# Designing a minibinder for an MmcQ/YjbR family protein, one step at a time

Target, an MmcQ/YjbR family DNA-binding protein from Bacteria: MNLAQLRNYFTTKAGSFEDFPFDETTMVIKIQNKMFALIALEKDPLEISLKCDPYLAESFRTQYKAVSAGYHLNKRHWNSIVLDGSIPNKVVLEMIDHSYQLVFDKLTKKNKAEIEKLIEE

Starting binder, a 69-residue minibinder: SLLELLKEALENGDARGFVKAFKILMKKAKKEGDKKMQRKLKKMMKKMAKQMDDDEGEFMLKHFKDLIQ

Here is the predicted structure of the unmutated complex.
């Protein structure tokens, strides 16, 4: 999975937008100013960090060598995934969906409603 | 001045502008052995991180750890 495919998939996540909060090589994807994905653009293969349920995160780390504890992030709640082709693209997209949902579920009622209005359009 | 730009970025919550100015100022402070400026800059970085989302703030502090040691 390459950067163009990732960017295209992120456009399907309502309310998501790209940001470069620190430098030109750390891309962050947010909803309502909350980060749900971080992409290290200088790495080859690409590395993506995603929020994950702690039990599911441990399961992924056991199942896939390409999955490790979140790099420079909370090790319990974040995984870092090397996109080296060893993990099926469908599984990577499911990890993205899971991260998005976890962050969305923690938004305030007002902020959730703002995003849901974008879906109705 | 660059220090004024850093302070403005902190006040406005502009993390990218903050990091650009911080890198230059901290490198200079270390080269000159200015420990007082280094402590001031470290305090400002921590203050910037607290204004951000918790995950973003944690990433910033850890990612730039070598500069703030």
């Amino acid at each position: 999975m390459n950067l163009a495919q990732l960017r295209n998939y992120f456009t399907t996540k309502a309310g998501s937008f790209e940001d470069f909060p620190f430098d030109e090589t750390t891309m962050v994807i947010k909803i309502q100013n909350k980060m749900f994905a971080l992409i290290a653009l200088e790495k080859d293969p690409l590395e993506i960090s995603l929020k994950c349920d702690p039990y599911l995160a441990e399961s992924f780390r056991t199942q896939y060598k390409a999955v490790s504890a979140g790099y420079h992030l909370n090790k319990r709640h974040w995984n870092s995934i090397v996109l080296d082709g060893s993990i099926p693209n469908k599984v990577v997209l499911e990890m993205i969906d899971h991260s998005y949902q976890l962050v969305f579920d923690k938004l305030t009622k007002k902020n959730k409603a703002e995003i849901e209005k974008l879906i109705e359009e | 001045s660059l220090l004024e730009l850093l302070k403005e970025a902190l006040e406005n919550g502009d993390a990218r502008g903050f990091v650009k100015a911080f890198k230059i100022l901290m490198k200079k402070a270390k080269k000159e052995g200015d420990k007082k400026m280094q402590r001031k800059l470290k305090k400002m970085m921590k203050k910037m991180a607290k204004q951000m989302d918790d995950d973003e703030g944690e990433f910033m502090l850890k990612h730039f750890k070598d500069l703030i040691q």

Every structure and every binding outcome below is computed, not measured, so each effect should be read as a prediction.

## Step 1: F59M/F64L

The first step makes two mutations in the binder's helix 4, F59M and F64L, and predicted binding is weaker than for the starting design. F59 begins in a pocket formed by the target's F22, T26, L38, H72 and L73. M59 still reaches F22, L38 and L73 and adds M35, but loses T26 and H72. Binder F64 rests on the target's F22, whereas L64 makes no lasting contact. Losing two aromatic rings probably hurts, though the step can't say which loss matters more. The starting design stays the reference.

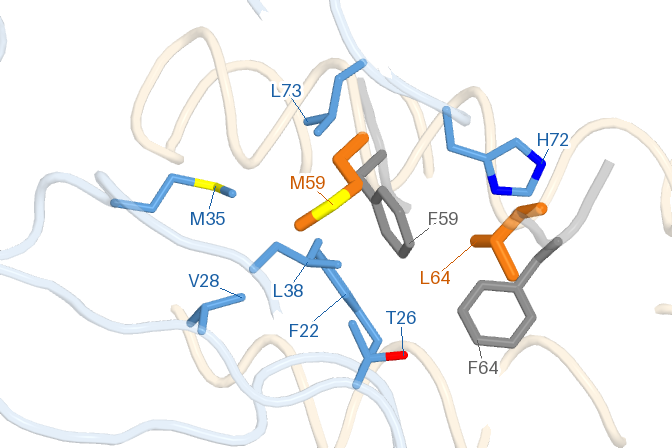
F59M/F64L in close-up, with the old side chains in gray, the new ones in orange and the target's residues, including F22, L38, H72 and L73, in blue. Each close-up shows one of several predicted models, with close polar atoms joined by dashes; the text goes by what most predictions agree on, which may be fewer bonds.

## Step 2: R16D/M60T

R16D falls in helix 2 and M60T in helix 4, and together they leave predicted binding much weaker. In the reference, binder R16 forms a salt bridge with the target's E24, and its backbone hydrogen-bonds to the backbone of P21. M60 lies against the target's F22. The model of the variant settles on no reliable placement, so its new contacts can't be read. A plausible reason is charge: D16 would bring a negative side chain to a site beside the acidic E24. M60T also trades a greasy side chain for a smaller, more polar one, and the two effects are not separated. The reference is unchanged.

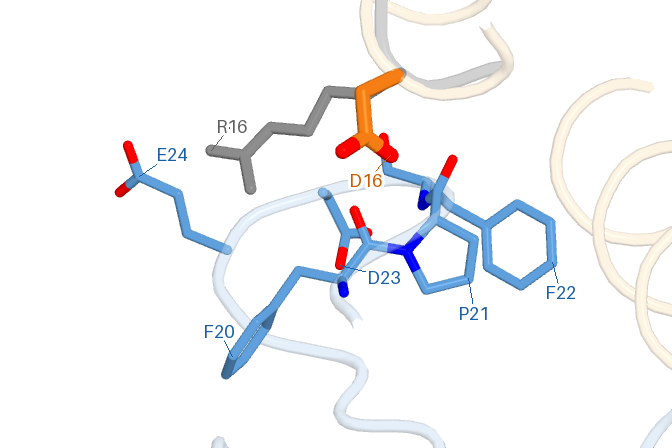
R16D, laid onto the earlier design's pose, near the target's F20, P21, F22, D23 and E24.

## Step 3: M60L

Here M60L is tried alone, and predicted binding is essentially unchanged. The binder's M60 packs against the target's F22, and L60 does the same. Both side chains are hydrophobic and of similar size, which probably explains why one can stand in for the other. With nothing gained, the reference keeps M60.

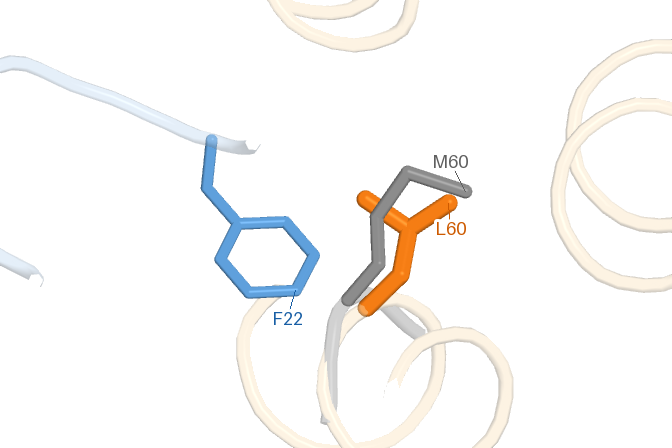
M60L beside the target's F22.

## Step 4: F64Y

The mutation F64Y, near the end of helix 4, gives stronger predicted binding. Binder F64 only packs against the target's F22. Y64 instead uses its side chain to hydrogen-bond to the backbone of F22. Tyrosine keeps the aromatic ring of phenylalanine and adds a polar hydroxyl group, so the new hydrogen bond is the likely source of the gain. F64Y is carried forward, and the design that contains it becomes the reference.

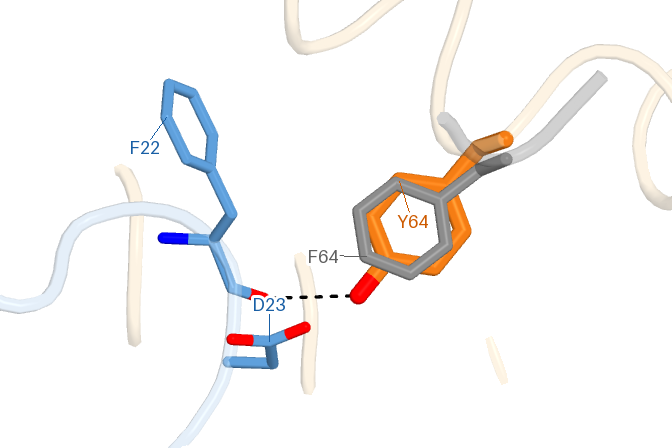
F64Y next to the target's F22 and D23.

## Step 5: D53T

With D53T, a mutation in the loop before helix 4, predicted binding is reduced. Binder D53 holds the target's K34 through a salt bridge. T53 has no charge to offer that lysine and makes only slight contact with the target's N33. Nearby, binder E56 no longer packs on the target's K30 and M35, while D55 picks up contact with M35 and E58 with N74. Those new contacts do not appear to make up for the lost charge pairing. D53 stays in the reference.

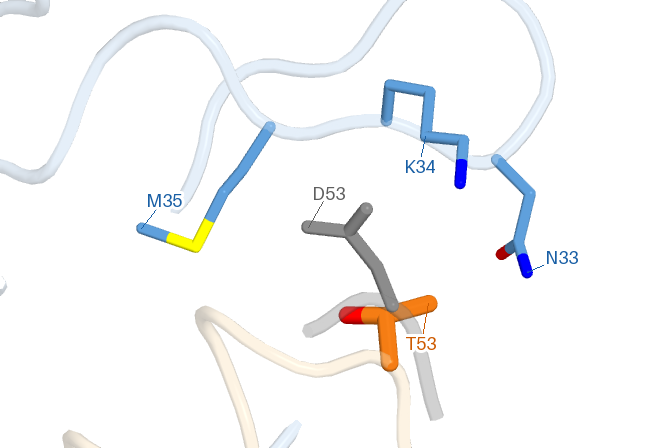
D53T near the target's N33, K34 and M35.

## Step 6: V19S/M60L

V19S, in helix 2, is paired with a second appearance of M60L, and predicted binding is improved. Binder V19 has only light contact with the target's P21 and F22. S19 packs on F22 and uses its side chain to hydrogen-bond to the backbone of P21. L60 packs on F22 just as M60 did. Binder R16 also gains contact with the target's F20, while D53 and E56 lose some packing against K34 and K30.

Since M60L made no difference alone in the starting design, the serine's new hydrogen bond is the likelier reason for the gain. V19S was not tested by itself, however, so the credit remains provisional. Both mutations enter the reference.

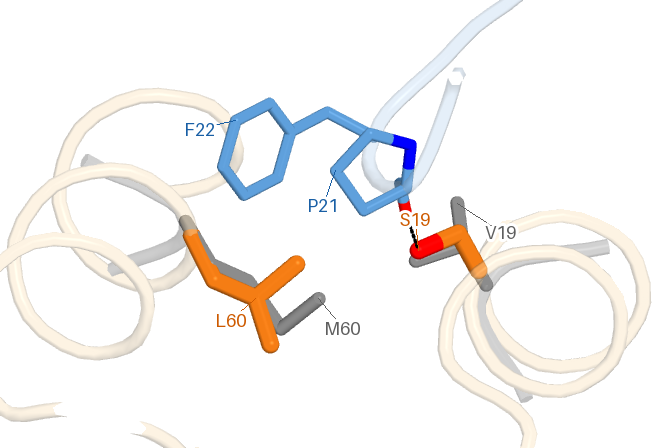
V19S/M60L around the target's P21 and F22.

## Step 7: L60M/Y64E

This step returns position 60 to methionine and places a glutamate at position 64. The pair is expected to reduce affinity. M60 still packs on the target's F22, so little changes there. Y64, which had hydrogen-bonded to the backbone of F22, gives way to an E64 with no lasting contact. Binder R16 also loses its contact with the target's F20, and E56 its contact with M35, while H63 gains packing on H72.

The lost tyrosine hydrogen bond is the more likely cause, given how readily methionine and leucine exchanged at position 60 earlier, but the pair does not prove it. The reference keeps L60 and Y64.

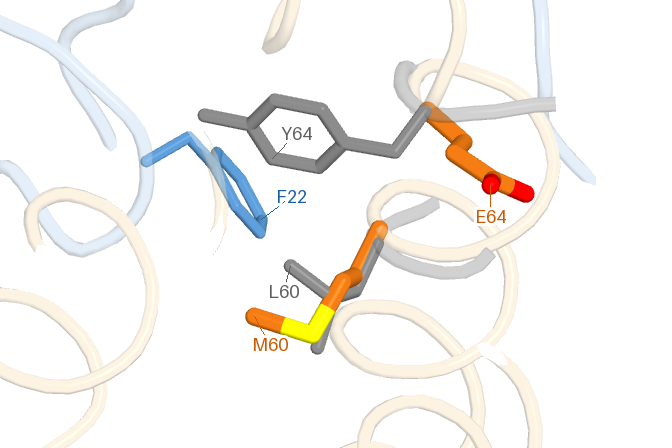
L60M/Y64E beside the target's F22.

## Step 8: R16Y/Y64W

R16Y and Y64W put a new aromatic side chain on each of two helices, and predicted binding is weaker. On paper, Y16 is well connected: it packs on the target's D23 and E24, hydrogen-bonds to E24, and makes a backbone-to-backbone hydrogen bond with P21. It does give up R16's salt bridge with E24 and its packing on F20.

At position 64, tryptophan keeps an aromatic ring but makes no lasting contact, so the hydrogen bond to the F22 backbone is gone. Binder S19 loses its hydrogen bond to P21 as well, while D66 gains hydrogen bonds to the target's Y71 and H72. The losses at 64 and 19 may outweigh the gains, though the two mutations can't be judged separately. The reference stands.

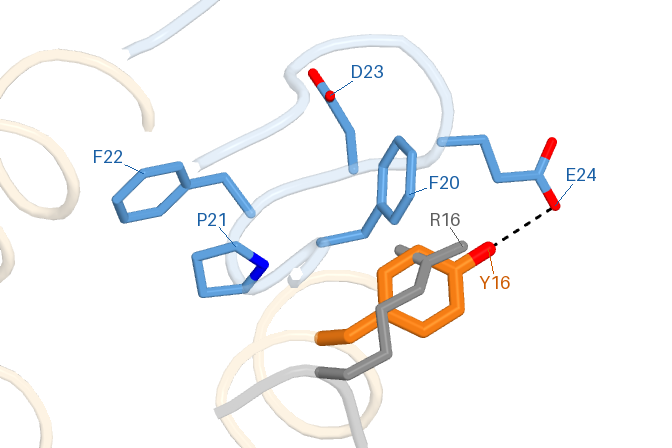
R16Y near the target's F20, P21, F22, D23 and E24.

## Step 9: R16Q

A single mutation, R16Q, replaces the charged side chain at position 16 with a neutral, polar one, and predicted binding is stronger. Binder R16 packs on the target's F20 and forms a salt bridge with E24. Q16 keeps the packing on F20 but has no charge with which to pair with E24.

The contacts do not explain this improvement, since the visible change is a loss. What the step does show is that the salt bridge is not needed for good predicted binding. R16Q joins the reference.

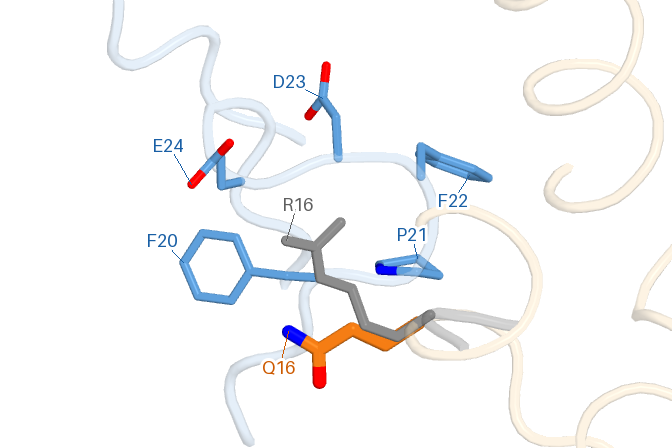
R16Q and the surrounding target residues F20, P21, F22, D23 and E24.

## Step 10: F59L

F59L tests position 59 alone, and predicted binding is much weaker. In the current reference, F59 touches the target's F22, T26, L38, Y71, H72 and L73. L59 keeps F22, L38, H72 and L73 but loses T26 and Y71.

Elsewhere, binder E56 loses packing on F22. Q16 gains a backbone-to-backbone hydrogen bond with P21, D53 packs on K34, and D55 packs on M35. These additions do not rescue the design. Leucine is hydrophobic too, so greasiness alone seems insufficient here; the larger aromatic ring probably fills the pocket better. F59 remains in the reference.

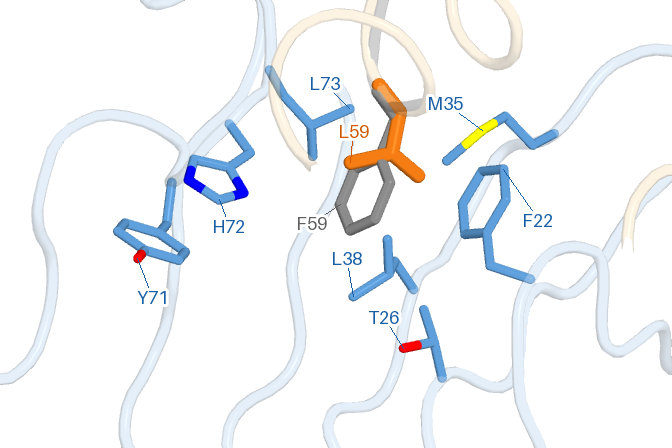
F59L among the target's F22, T26, M35, L38, Y71, H72 and L73.

## Step 11: K23R/E58M

K23R in helix 2 and E58M in helix 4 are made together, and predicted binding is improved. Binder K23 has no lasting contact with the target, but R23 uses its side chain to hydrogen-bond to the backbone of F22. At position 58, both glutamate and methionine pack on the target's L73.

The arginine's new hydrogen bond may help, and an uncharged methionine should suit a leucine neighbor better than a charged glutamate does. Neither mutation is tested alone, so the gain belongs to the pair. Both are carried forward.

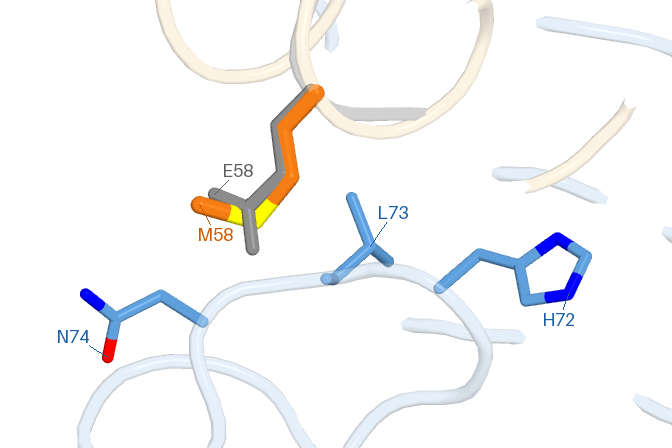
E58M near the target's H72, L73 and N74.

## Step 12: D53W

D53W puts a large aromatic side chain in the loop, and predicted binding is much weaker. Binder D53 forms a salt bridge with the target's K34. The model finds no dependable placement for the tryptophan variant, so its contacts can't be described. As with threonine earlier, the replacement lacks the negative charge that pairs with K34, which is a likely part of the problem. D53 is retained.

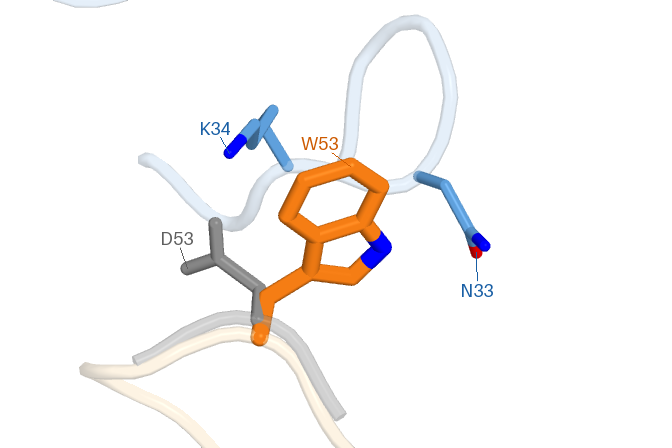
D53W beside the target's N33 and K34.

## Step 13: G13N/G17D

G13N lies in a loop and G17D in helix 2, and with both in place predicted binding is unchanged. Neither glycine has a lasting contact with the target, and neither do N13 and D17. Side chains that stay clear of the interface have little direct means of altering it, which fits the result. The reference keeps both glycines.

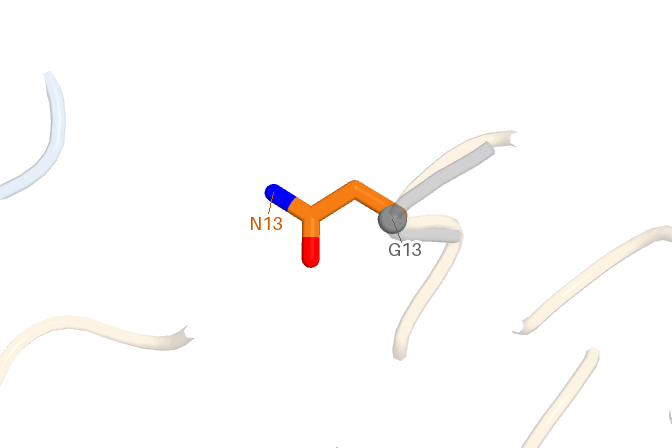
G13N, with no target residue close enough to be drawn.

## Step 14: R39K

R39K, in helix 3, leaves predicted binding about where it was. Neither the arginine nor the lysine touches the target, and both are positively charged. The mutation therefore alters neither a contact nor the binder's overall charge, and R39 stays.

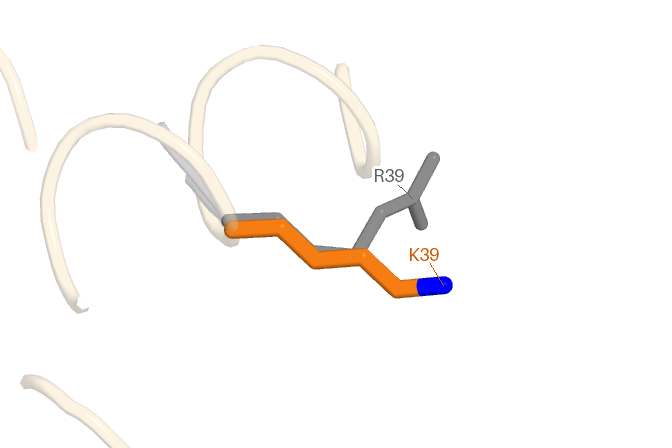
R39K, with no target residue close enough to be drawn.

## Step 15: E11K

E11K reverses a charge in helix 1, yet predicted binding shows no real change. Like E11, K11 has no lasting contact with the target. The site is probably too remote for even a reversed charge to matter much. E11 remains in the reference.

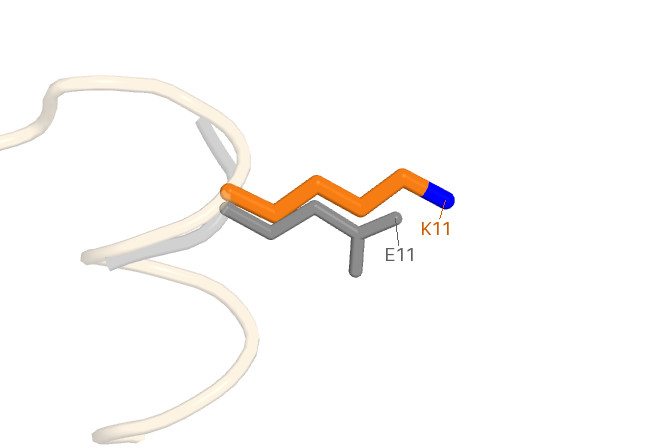
E11K, with no target residue close enough to be drawn.

## Step 16: D53E/F59L

D53E keeps the negative charge in the loop while F59L returns at the pocket, and the combination makes predicted binding much weaker. The reference has D53 paired with the target's K34 and F59 packed among F22, T26, L38, Y71, H72 and L73. No trustworthy placement emerges for the variant, so neither new side chain can be assigned contacts.

F59L was already severely unfavorable alone, which may be enough to account for the result. Whether glutamate could replace aspartate at position 53 stays open. The reference does not change.

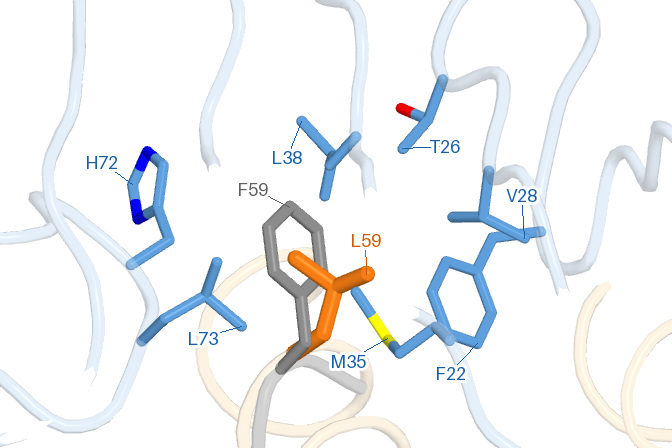
F59L near the target's F22, T26, V28, M35, L38, H72 and L73.

## Step 17: E56K

E56K reverses the charge at a helix 4 position in the interface, and predicted binding is much weaker. Binder E56 forms a salt bridge with the target's K30 and packs on P21, F22 and M35, despite sitting near the like-charged D19. K56 still packs on F22 and M35 and gains hydrogen bonds to N33, including one to its backbone, but it now places a positive charge close to K30.

Binder D53 also loses its salt bridge with K34, and F59 its contact with Y71. Replacing attraction with repulsion at K30 is the likely reason, and the new hydrogen bonds do not compensate. E56 stays.

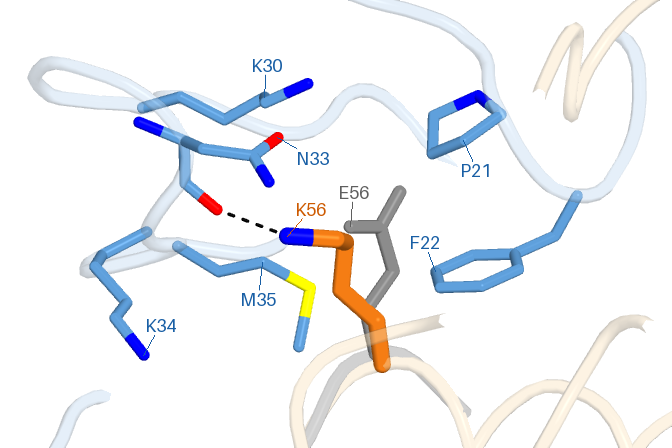
E56K near the target's P21, F22, K30, N33, K34 and M35.

## The best design

The overall best is the reference reached with K23R/E58M. It differs from the starting binder by R16Q, V19S, K23R, E58M, M60L and F64Y, and its predicted binding is much stronger than the start's.

Final binder: SLLELLKEALENGDAQGFSKAFRILMKKAKKEGDKKMQRKLKKMMKKMAKQMDDDEGMFLLKHYKDLIQ

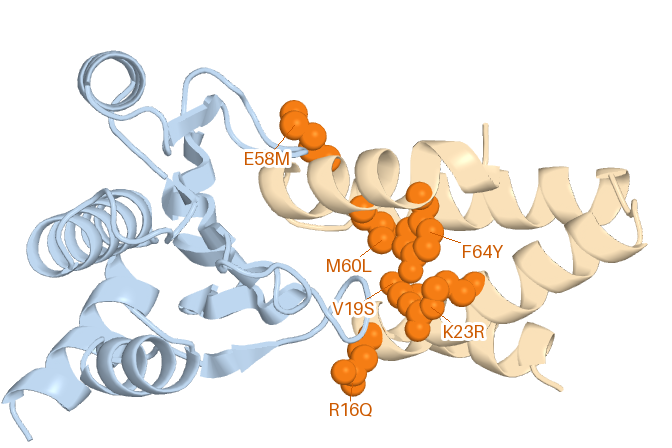
The whole final complex, with the target in pale blue, the binder in pale orange and the side chains that differ from the start as orange spheres.

## What this target wants from a binder

The predictions favor a binder that surrounds the target's F22, fills the neighboring pocket with an aromatic ring, and sets negative charges against the target's lysines.

Position 59 calls for phenylalanine. Leucine alone is much worse, and methionine was worse in a pair, although both still reach much of the pocket. Position 60 needs only a hydrophobic side chain that packs on F22, and leucine and methionine serve about equally well.

Position 64 favors tyrosine, which hydrogen-bonds to the F22 backbone. Leucine, glutamate and tryptophan all lack lasting contact there, though each was tested alongside another mutation. Serine at 19 and arginine at 23 offer similar side-chain hydrogen bonds to the backbones of P21 and F22. Their benefit is likely but not isolated, and the same doubt covers methionine at 58, which packs on L73.

Negative charge belongs at 53, facing K34, and at 56, facing K30. Threonine or tryptophan at 53 and lysine at 56 are best avoided; glutamate at 53 is unresolved. D55 pairs with the target's K51 and hydrogen-bonds to W78, so keeping it seems prudent, although it was never varied.

At position 16, neutral glutamine is preferred over arginine, for reasons the contacts leave unclear. Aspartate and tyrosine there appeared only in pairs that did worse. Finally, the mutations tried at 11, 13, 17 and 39, away from the target, had little predicted effect, so the interface positions deserve attention first.